Biochemist: What surface does this nanobody cover on ribosomal protein S6 from Glaucocystis?

The target sequence is MSITTLKKLQNLNDYETVYILKPDLTASSIMEDIQKYQSLLLEKGADKFIIQNRGKCELVNPVNKFTYGVYVQMNYKAEGKIISLLEKALRLNENVLRFLTIKK

The starting binder is EVQLQASGGGLVQAGGSLRLSCAASRSIFDVVYAGWYRQAPGKQRELVASIYKSGKTYYPDSVKGRFAISRDNAENTVYLQMNSLKPEDTAVYYCNTLSSDADEFWGQGTQVTVSS

This is the structural model for those sequences.
């Protein structure tokens, strides 16, 4: 069996992570954060990524006086144990205002 | 704990070159991302180069074609080759890594000063 086949025999779940970035980031900084988190998850065996930059949107509840943020939605398949690694990285990034992961 | 030591800065005339080094205290094999950032007085820190474990690189337009990032796992070092330097490249340069365990580390800055 291949490494990919063994991973499919593991308990892979569908996840959606939405994270909100500071509204004044350049397009390059936004792309960098997206690629950084995707690379972290890829290293840990996640796949089937669909990543959407939903653009600058108004926040229902302002965060640290920010009333807008850049919403990034990331849908992927992964083992549940790697979600803690992703959220650790998001929590430490000063440009991330808020994040939420939902198991689908 | 990983320590990152950034070095190679200095004073250089416009049009000159410098090579910055970011030496890690342990293996960088599991580093999924490495980047070089710079901060000039009174300005926000900005990304100037990044490299992923895959080998993919990224550069903003302000340095594209002049700067080149690379990594050497055998020497546990990330490099920034800076060519055709301009006075506006004057800044403190910082290196940054993200491991596969989501540990992020920053080096101490190294000053780059480009005189006209």
């Amino acid at each position: 069996m291949s490494i990919t086949t063994l991973k499919k025999l593991q308990n892979l779940n569908d996840y959606e992570t939405v994270y909100i970035l500071k509204p004044d980031l350049t397009a390059s900084s936004i792309m960098e954060d997206i690629q950084k988190y995707q690379s972290l998850l890829l290293e840990k065996g996640a796949d089937k990524f669909i990543i959407q930059n939903r653009g600058k949107c108004e926040l229902v509840n302002p965060v640290n006086k920010f009333t807008y943020g850049v919403y990034v939605q990331m849908n992927y398949k992964a083992e549940g144990k790697i979600i803690s690694l992703l959220e650790k990285a998001l929590r430490l990034n000063e440009n991330v205002l808020r994040f939420l992961t939902i198991k689908k | 704990e990983v320590q990152l030591q950034a070095s190679g800065g200095g004073l250089v005339q416009a049009g000159g070159s410098l090579r910055l080094s970011c030496a890690a205290s342990r293996s960088i094999f599991d580093v999924v991302y490495a980047g070089w950032y710079r901060q000039a007085p009174g300005k926000q820190r900005e990304l100037v180069a990044s490299i992923y474990k895959s080998g993919k690189t990224y550069y903003p337009d302000s340095v594209k074609g002049r700067f080149a990032i690379s990594r050497d796992n055998a020497e546990n070092t990330v490099y920034l080759q800076m060519n055709s330097l301009k006075p506006e490249d004057t800044a403190v340069y910082y290196c940054n890594t993200l491991s596969s365990d989501a540990d992020e580390f920053w080096g101490q800055g190294t000053q780059v000063t480009v005189s006209s």

Structural biologist: A largely helical face with charged side chains, including the target's Glu32, Lys36, Glu43 and Lys88. Numbering is sequential along each chain, not by antibody convention. Every structure and outcome here comes from prediction, with nothing measured in a lab. Each trial is compared with the reference, the best design so far.

Biochemist: Trial 1 gives the binder tryptophan in place of Tyr58 and serine in place of Asp103. What happens?

Structural biologist: It is predicted to bind more weakly. In the reference, Tyr58 hydrogen-bonds to the target's Ser28, and Asp103 forms a salt bridge with its Lys88. The variant cannot be placed reliably, and either swap could be responsible.

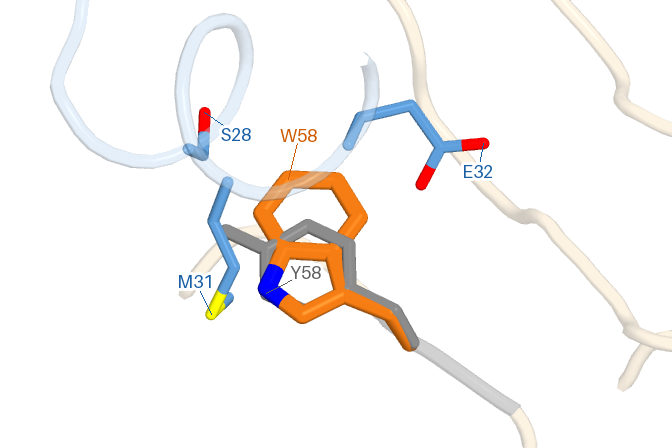
Tryptophan in place of Tyr58 near target Ser28 and Glu32, overlaid on the earlier pose, with the old side chain gray, the new orange and the target blue. These views use one predicted model apiece and draw its polar contacts as dashes; the text counts only contacts that most of the models share.

Biochemist: Trial 2 has methionine in place of Ser50, in CDR2.

Structural biologist: That is computed to be unfavorable, with an uncertain pose. Ser50 hydrogen-bonds to the target's Glu32, and the bulkier methionine has no hydroxyl to offer that carboxylate.

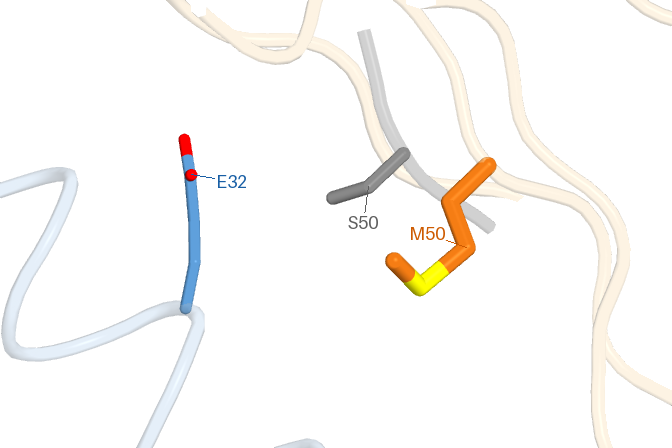
Methionine in place of Ser50, beside target Glu32.

Biochemist: And trial 3, with lysine in place of Tyr33, tyrosine in place of Lys53 and histidine in place of Tyr58?

Structural biologist: Weaker binding is predicted, and no dependable pose emerges. Tyr33 lies against the target's Glu32 and Lys36, Lys53 pairs with its Glu43, and Tyr58 reaches its Ser28. Losing the charge pair may matter, but the swaps cannot be separated.

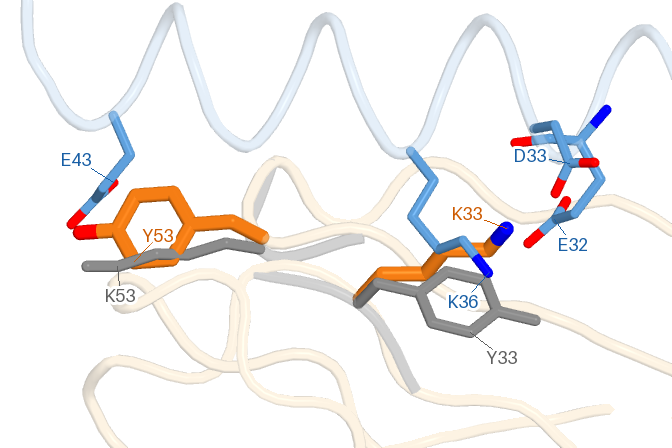
Lysine in place of Tyr33 and tyrosine in place of Lys53, overlaid near target Glu32, Lys36 and Glu43.

Biochemist: Trial 4 has phenylalanine in place of Tyr52, histidine in place of Tyr58 and glycine in place of Ala102.

Structural biologist: This is predicted to bind more tightly and becomes the reference. Phe52 still rests against the target's Gln35 and Ser39, while His58 leaves Ser28 and takes over Tyr52's hydrogen bonds to Glu32 and Gln35. Gly102 trades alanine's contacts with target Leu85 and Lys88 for a backbone hydrogen bond to Ala89. The binder's Asn96, Leu98 and Glu104 also gain contacts, with target Lys36, Leu40 and Tyr37 respectively. The credit belongs to the set.

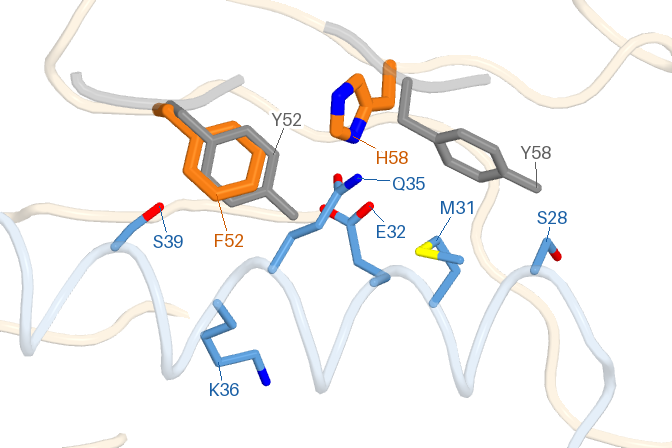
Phenylalanine in place of Tyr52 and histidine in place of Tyr58, near target Ser28, Glu32, Gln35 and Ser39.

Biochemist: Trial 5 brings phenylalanine in place of Tyr33, methionine in place of Gly102 and threonine in place of Glu104.

Structural biologist: The combination is computed to be strongly unfavorable. In the reference, Tyr33 now hydrogen-bonds to the target's Glu32, and Glu104 engages its Lys36 and Tyr37. Methionine might crowd the close backbone approach to Ala89, though the pose is too uncertain to tell.

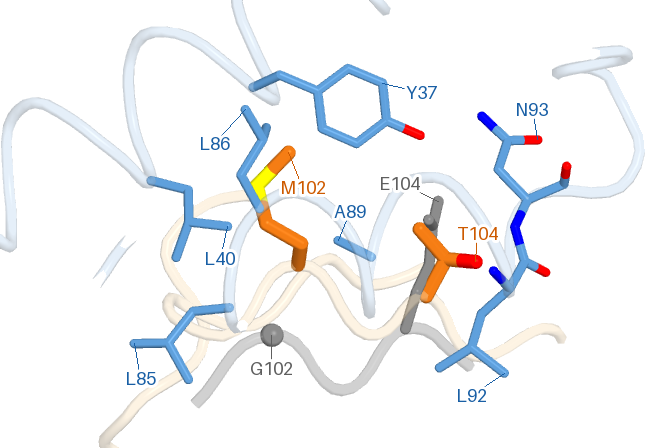
Methionine in place of Gly102 and threonine in place of Glu104, overlaid near target Tyr37, Ala89 and Leu92.

Biochemist: What about trial 6, arginine in place of Ser50 and aspartate in place of Glu104?

Structural biologist: It is predicted to bind much more weakly, without a trustworthy pose. Arginine complements the charge of the target's Glu32 but may be too large for serine's spot. Aspartate also shortens the side chain that reaches target Lys36.

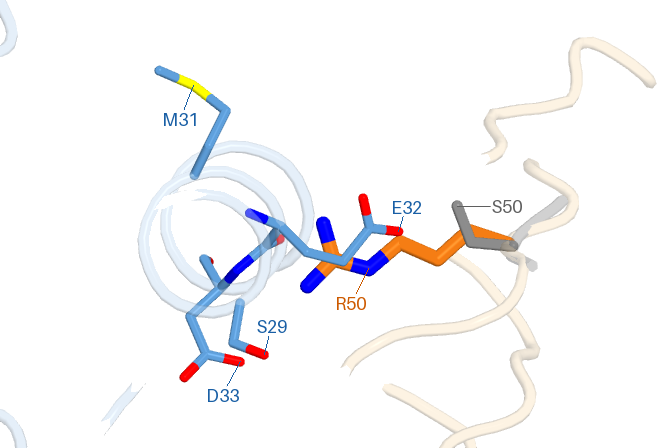
Arginine in place of Ser50, overlaid near target Glu32 and Asp33.

Biochemist: Trial 7 has phenylalanine in place of Tyr33, asparagine in place of Ser100 and asparagine in place of Asp103.

Structural biologist: These are computed to be unfavorable together. Ser100 only grazes the target, but the other swaps remove the hydroxyl facing its Glu32 and the charge facing its Lys88. The new contacts are unresolved.

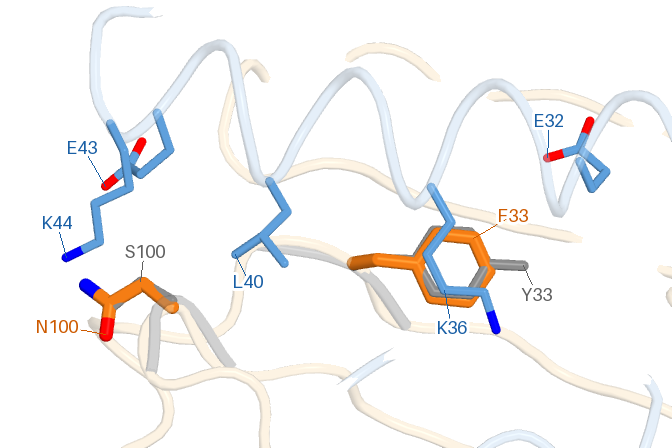
Asparagine in place of Ser100 and phenylalanine in place of Tyr33, near target Glu32, Lys36 and Glu43.

Biochemist: In trial 8, it's glycine in place of Tyr33 and glutamate in place of Asp103.

Structural biologist: Much weaker binding is predicted, with no settled pose. Glycine strips away the ring lying against the target's Glu32 and Lys36. Glutamate keeps its charge, but its extra length might misalign the bridge to Lys88.

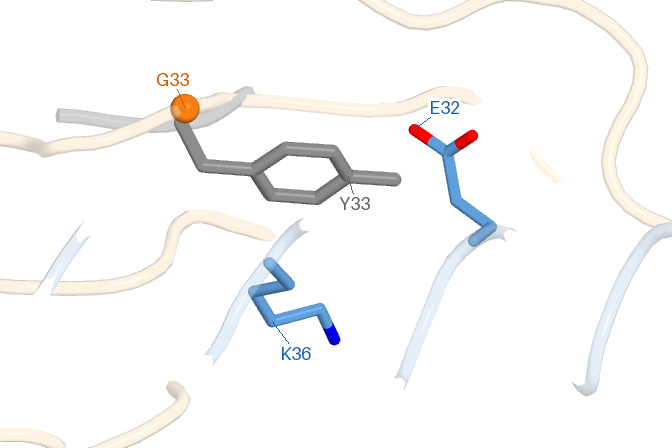
Glycine in place of Tyr33, overlaid near target Glu32 and Lys36.

Biochemist: Trial 9 is serine in place of Glu104, in CDR3.

Structural biologist: That is computed to be strongly favorable, giving a new reference. Ser104 touches the target's Leu92, while the salt bridge to Lys36 and hydrogen bond to target Tyr37 disappear, as does the bond from binder Asn96 to Lys36. The contacts don't readily explain the gain, but that salt bridge appears dispensable.

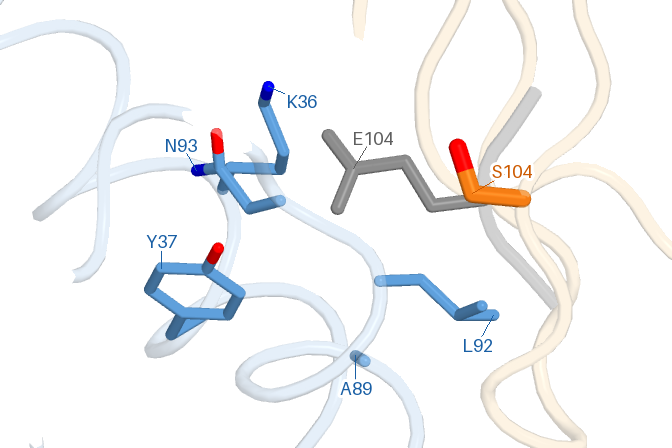
Serine in place of Glu104, near target Lys36, Tyr37 and Leu92.

Biochemist: Trial 10 has phenylalanine in place of Tyr33, by itself.

Structural biologist: It is predicted to bind far more weakly. The ring stays against the target's Lys36 but loses both its packing and its hydrogen bond with Glu32, and binder Ser104 leaves Leu92. Only a hydroxyl is removed, which suggests it anchors this CDR1 residue.

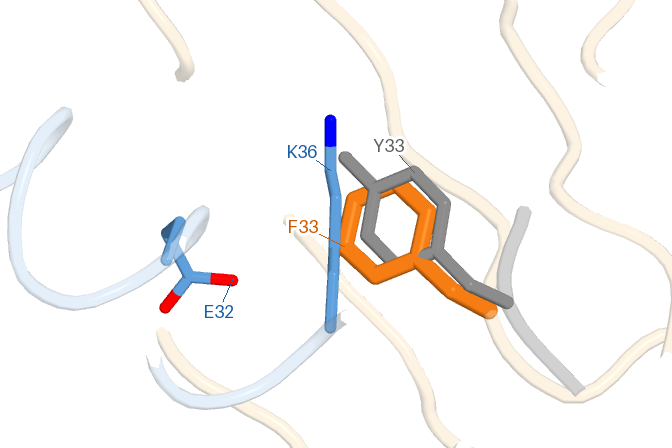
Phenylalanine in place of Tyr33, beside target Glu32 and Lys36.

Biochemist: And tyrosine in place of Asp103, in trial 11?

Structural biologist: The swap is computed to be strongly unfavorable, and the pose becomes doubtful. A bulky neutral ring replaces the partner of the target's Lys88, so lost charge, crowding or both could be at work.

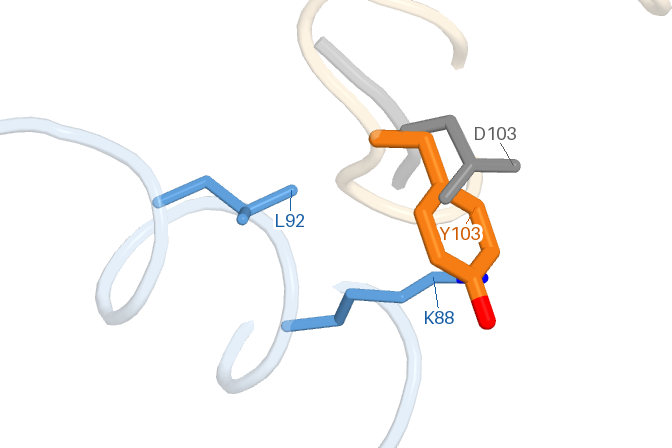
Tyrosine in place of Asp103, overlaid near target Lys88 and Leu92.

Biochemist: Trial 12 has serine in place of Phe29 and tryptophan in place of Ser99.

Structural biologist: Tighter binding is predicted, so both carry forward into the reference. Position 29 has no lasting target contact either way, and Trp99, like serine, just brushes the target's Leu40. Binder Asp103 gains packing against Lys88, so the effect may be indirect, through loop shape.

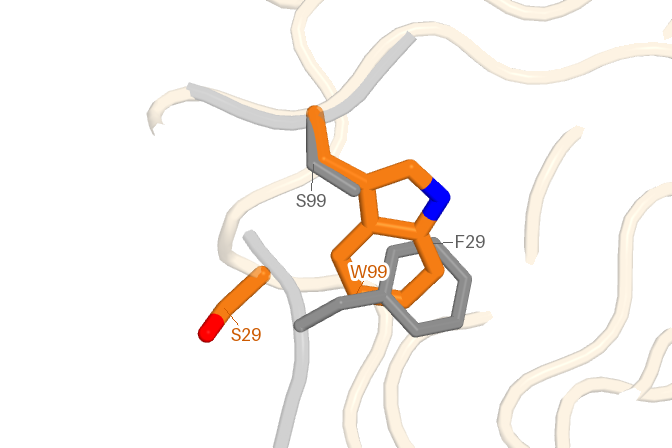
Serine in place of Phe29 and tryptophan in place of Ser99, with no target residue close enough to draw.

Biochemist: Trial 13 puts phenylalanine in place of Tyr33 in this new reference.

Structural biologist: Again it is predicted to bind much more weakly. The ring leaves the target's Glu32 and Lys36 for Ser39. Binder Val32, Phe52 and Lys53 lose packing against Leu40, Glu32 and Glu43 respectively, as though the hydroxyl holds the interface in register.

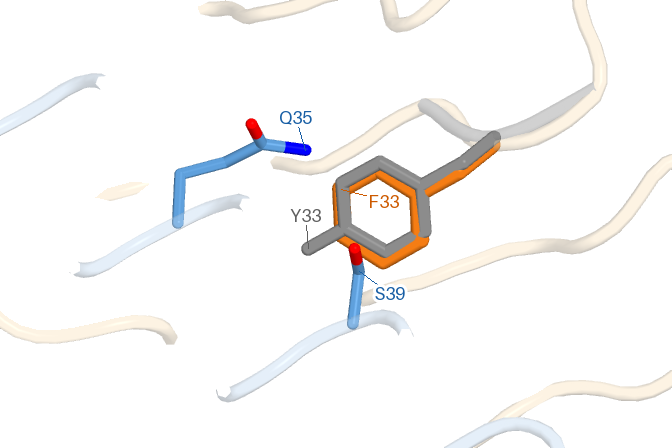
Phenylalanine in place of Tyr33 near target Gln35 and Ser39, with the old binder laid onto the new pose.

Biochemist: Trial 14 has valine in place of Tyr33, tyrosine in place of Ser100 and asparagine in place of Ser104.

Structural biologist: The set is computed to be highly unfavorable and cannot be positioned with confidence. Valine cannot supply the hydrogen bond to the target's Glu32, though enlarging two lightly contacting serines could also contribute.

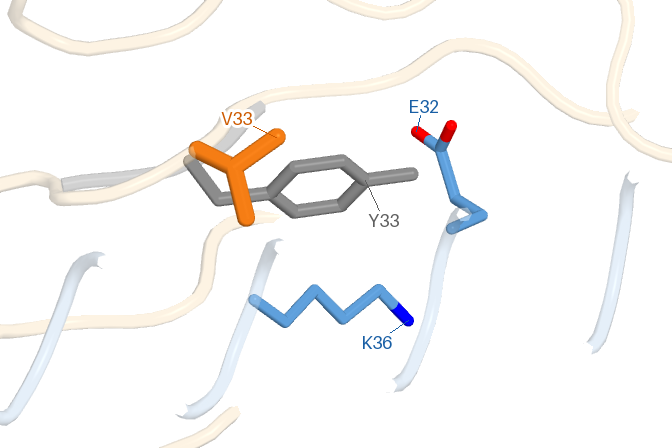
Valine in place of Tyr33, overlaid near target Glu32 and Lys36.

Biochemist: What of trial 15, with arginine in place of Lys53, phenylalanine in place of Lys56 and aspartate in place of Trp99?

Structural biologist: Far weaker binding is predicted. Yet Arg53 keeps the salt bridge to the target's Glu43, and positions 56 and 99 still skim its Gln35 and Leu40. Binder Leu98 loses its contact with Lys36, which hardly explains so large a drop.

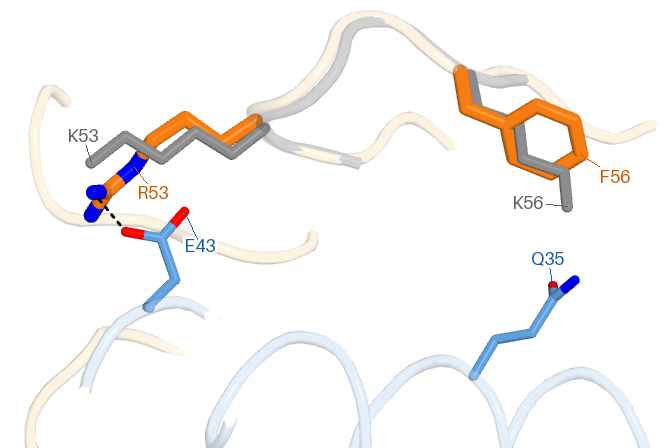
Arginine in place of Lys53 and phenylalanine in place of Lys56, near target Glu43 and Gln35.

Biochemist: Trial 16 has tryptophan in place of Phe52, threonine in place of Lys53 and leucine in place of Gly102.

Structural biologist: This is computed to be strongly unfavorable, with no reliable pose. Phe52 nestles among the target's Glu32, Gln35, Lys36 and Ser39, and Gly102 meets its Ala89, so larger residues may not fit. Threonine also gives up the charge pair with Glu43.

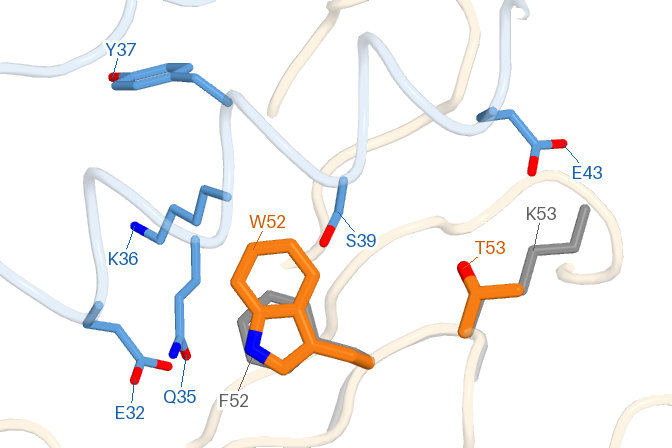
Tryptophan in place of Phe52 and threonine in place of Lys53, overlaid near target Gln35, Ser39 and Glu43.

Biochemist: Which design comes out best?

Structural biologist: The one from trial 12, carrying Ser29, Phe52, His58, Trp99, Gly102 and Ser104. It is predicted to bind much more tightly than the starting binder, with a confidently modelled interface.

Its sequence is EVQLQASGGGLVQAGGSLRLSCAASRSISDVVYAGWYRQAPGKQRELVASIFKSGKTHYPDSVKGRFAISRDNAENTVYLQMNSLKPEDTAVYYCNTLWSDGDSFWGQGTQVTVSS

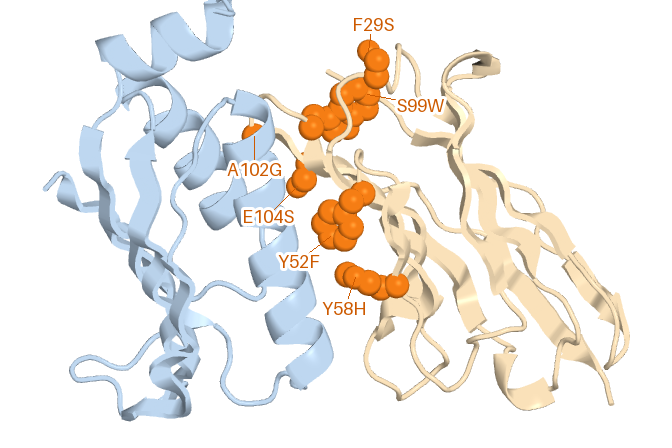
The final complex, target pale blue and binder pale orange, with side chains that differ from the start as orange spheres.

Biochemist: So what does this target want from a binder?

Structural biologist: The predictions favor hydrogen-bond donors around the target's Glu32, supplied by the binder's Tyr33, Ser50 and His58, with Phe52 lying along the same helix. They favor complementary charges, Lys53 for target Glu43 and Asp103 for target Lys88, and small residues at binder positions 102 and 104, near target Ala89 and Leu92. Single swaps support Tyr33, Ser50, Asp103 and Ser104, while the other preferences rest on combinations. The predictions argue against removing Tyr33's hydroxyl, adding bulk at 50, putting a neutral ring at 103, or keeping glutamate at 104 just for its salt bridge.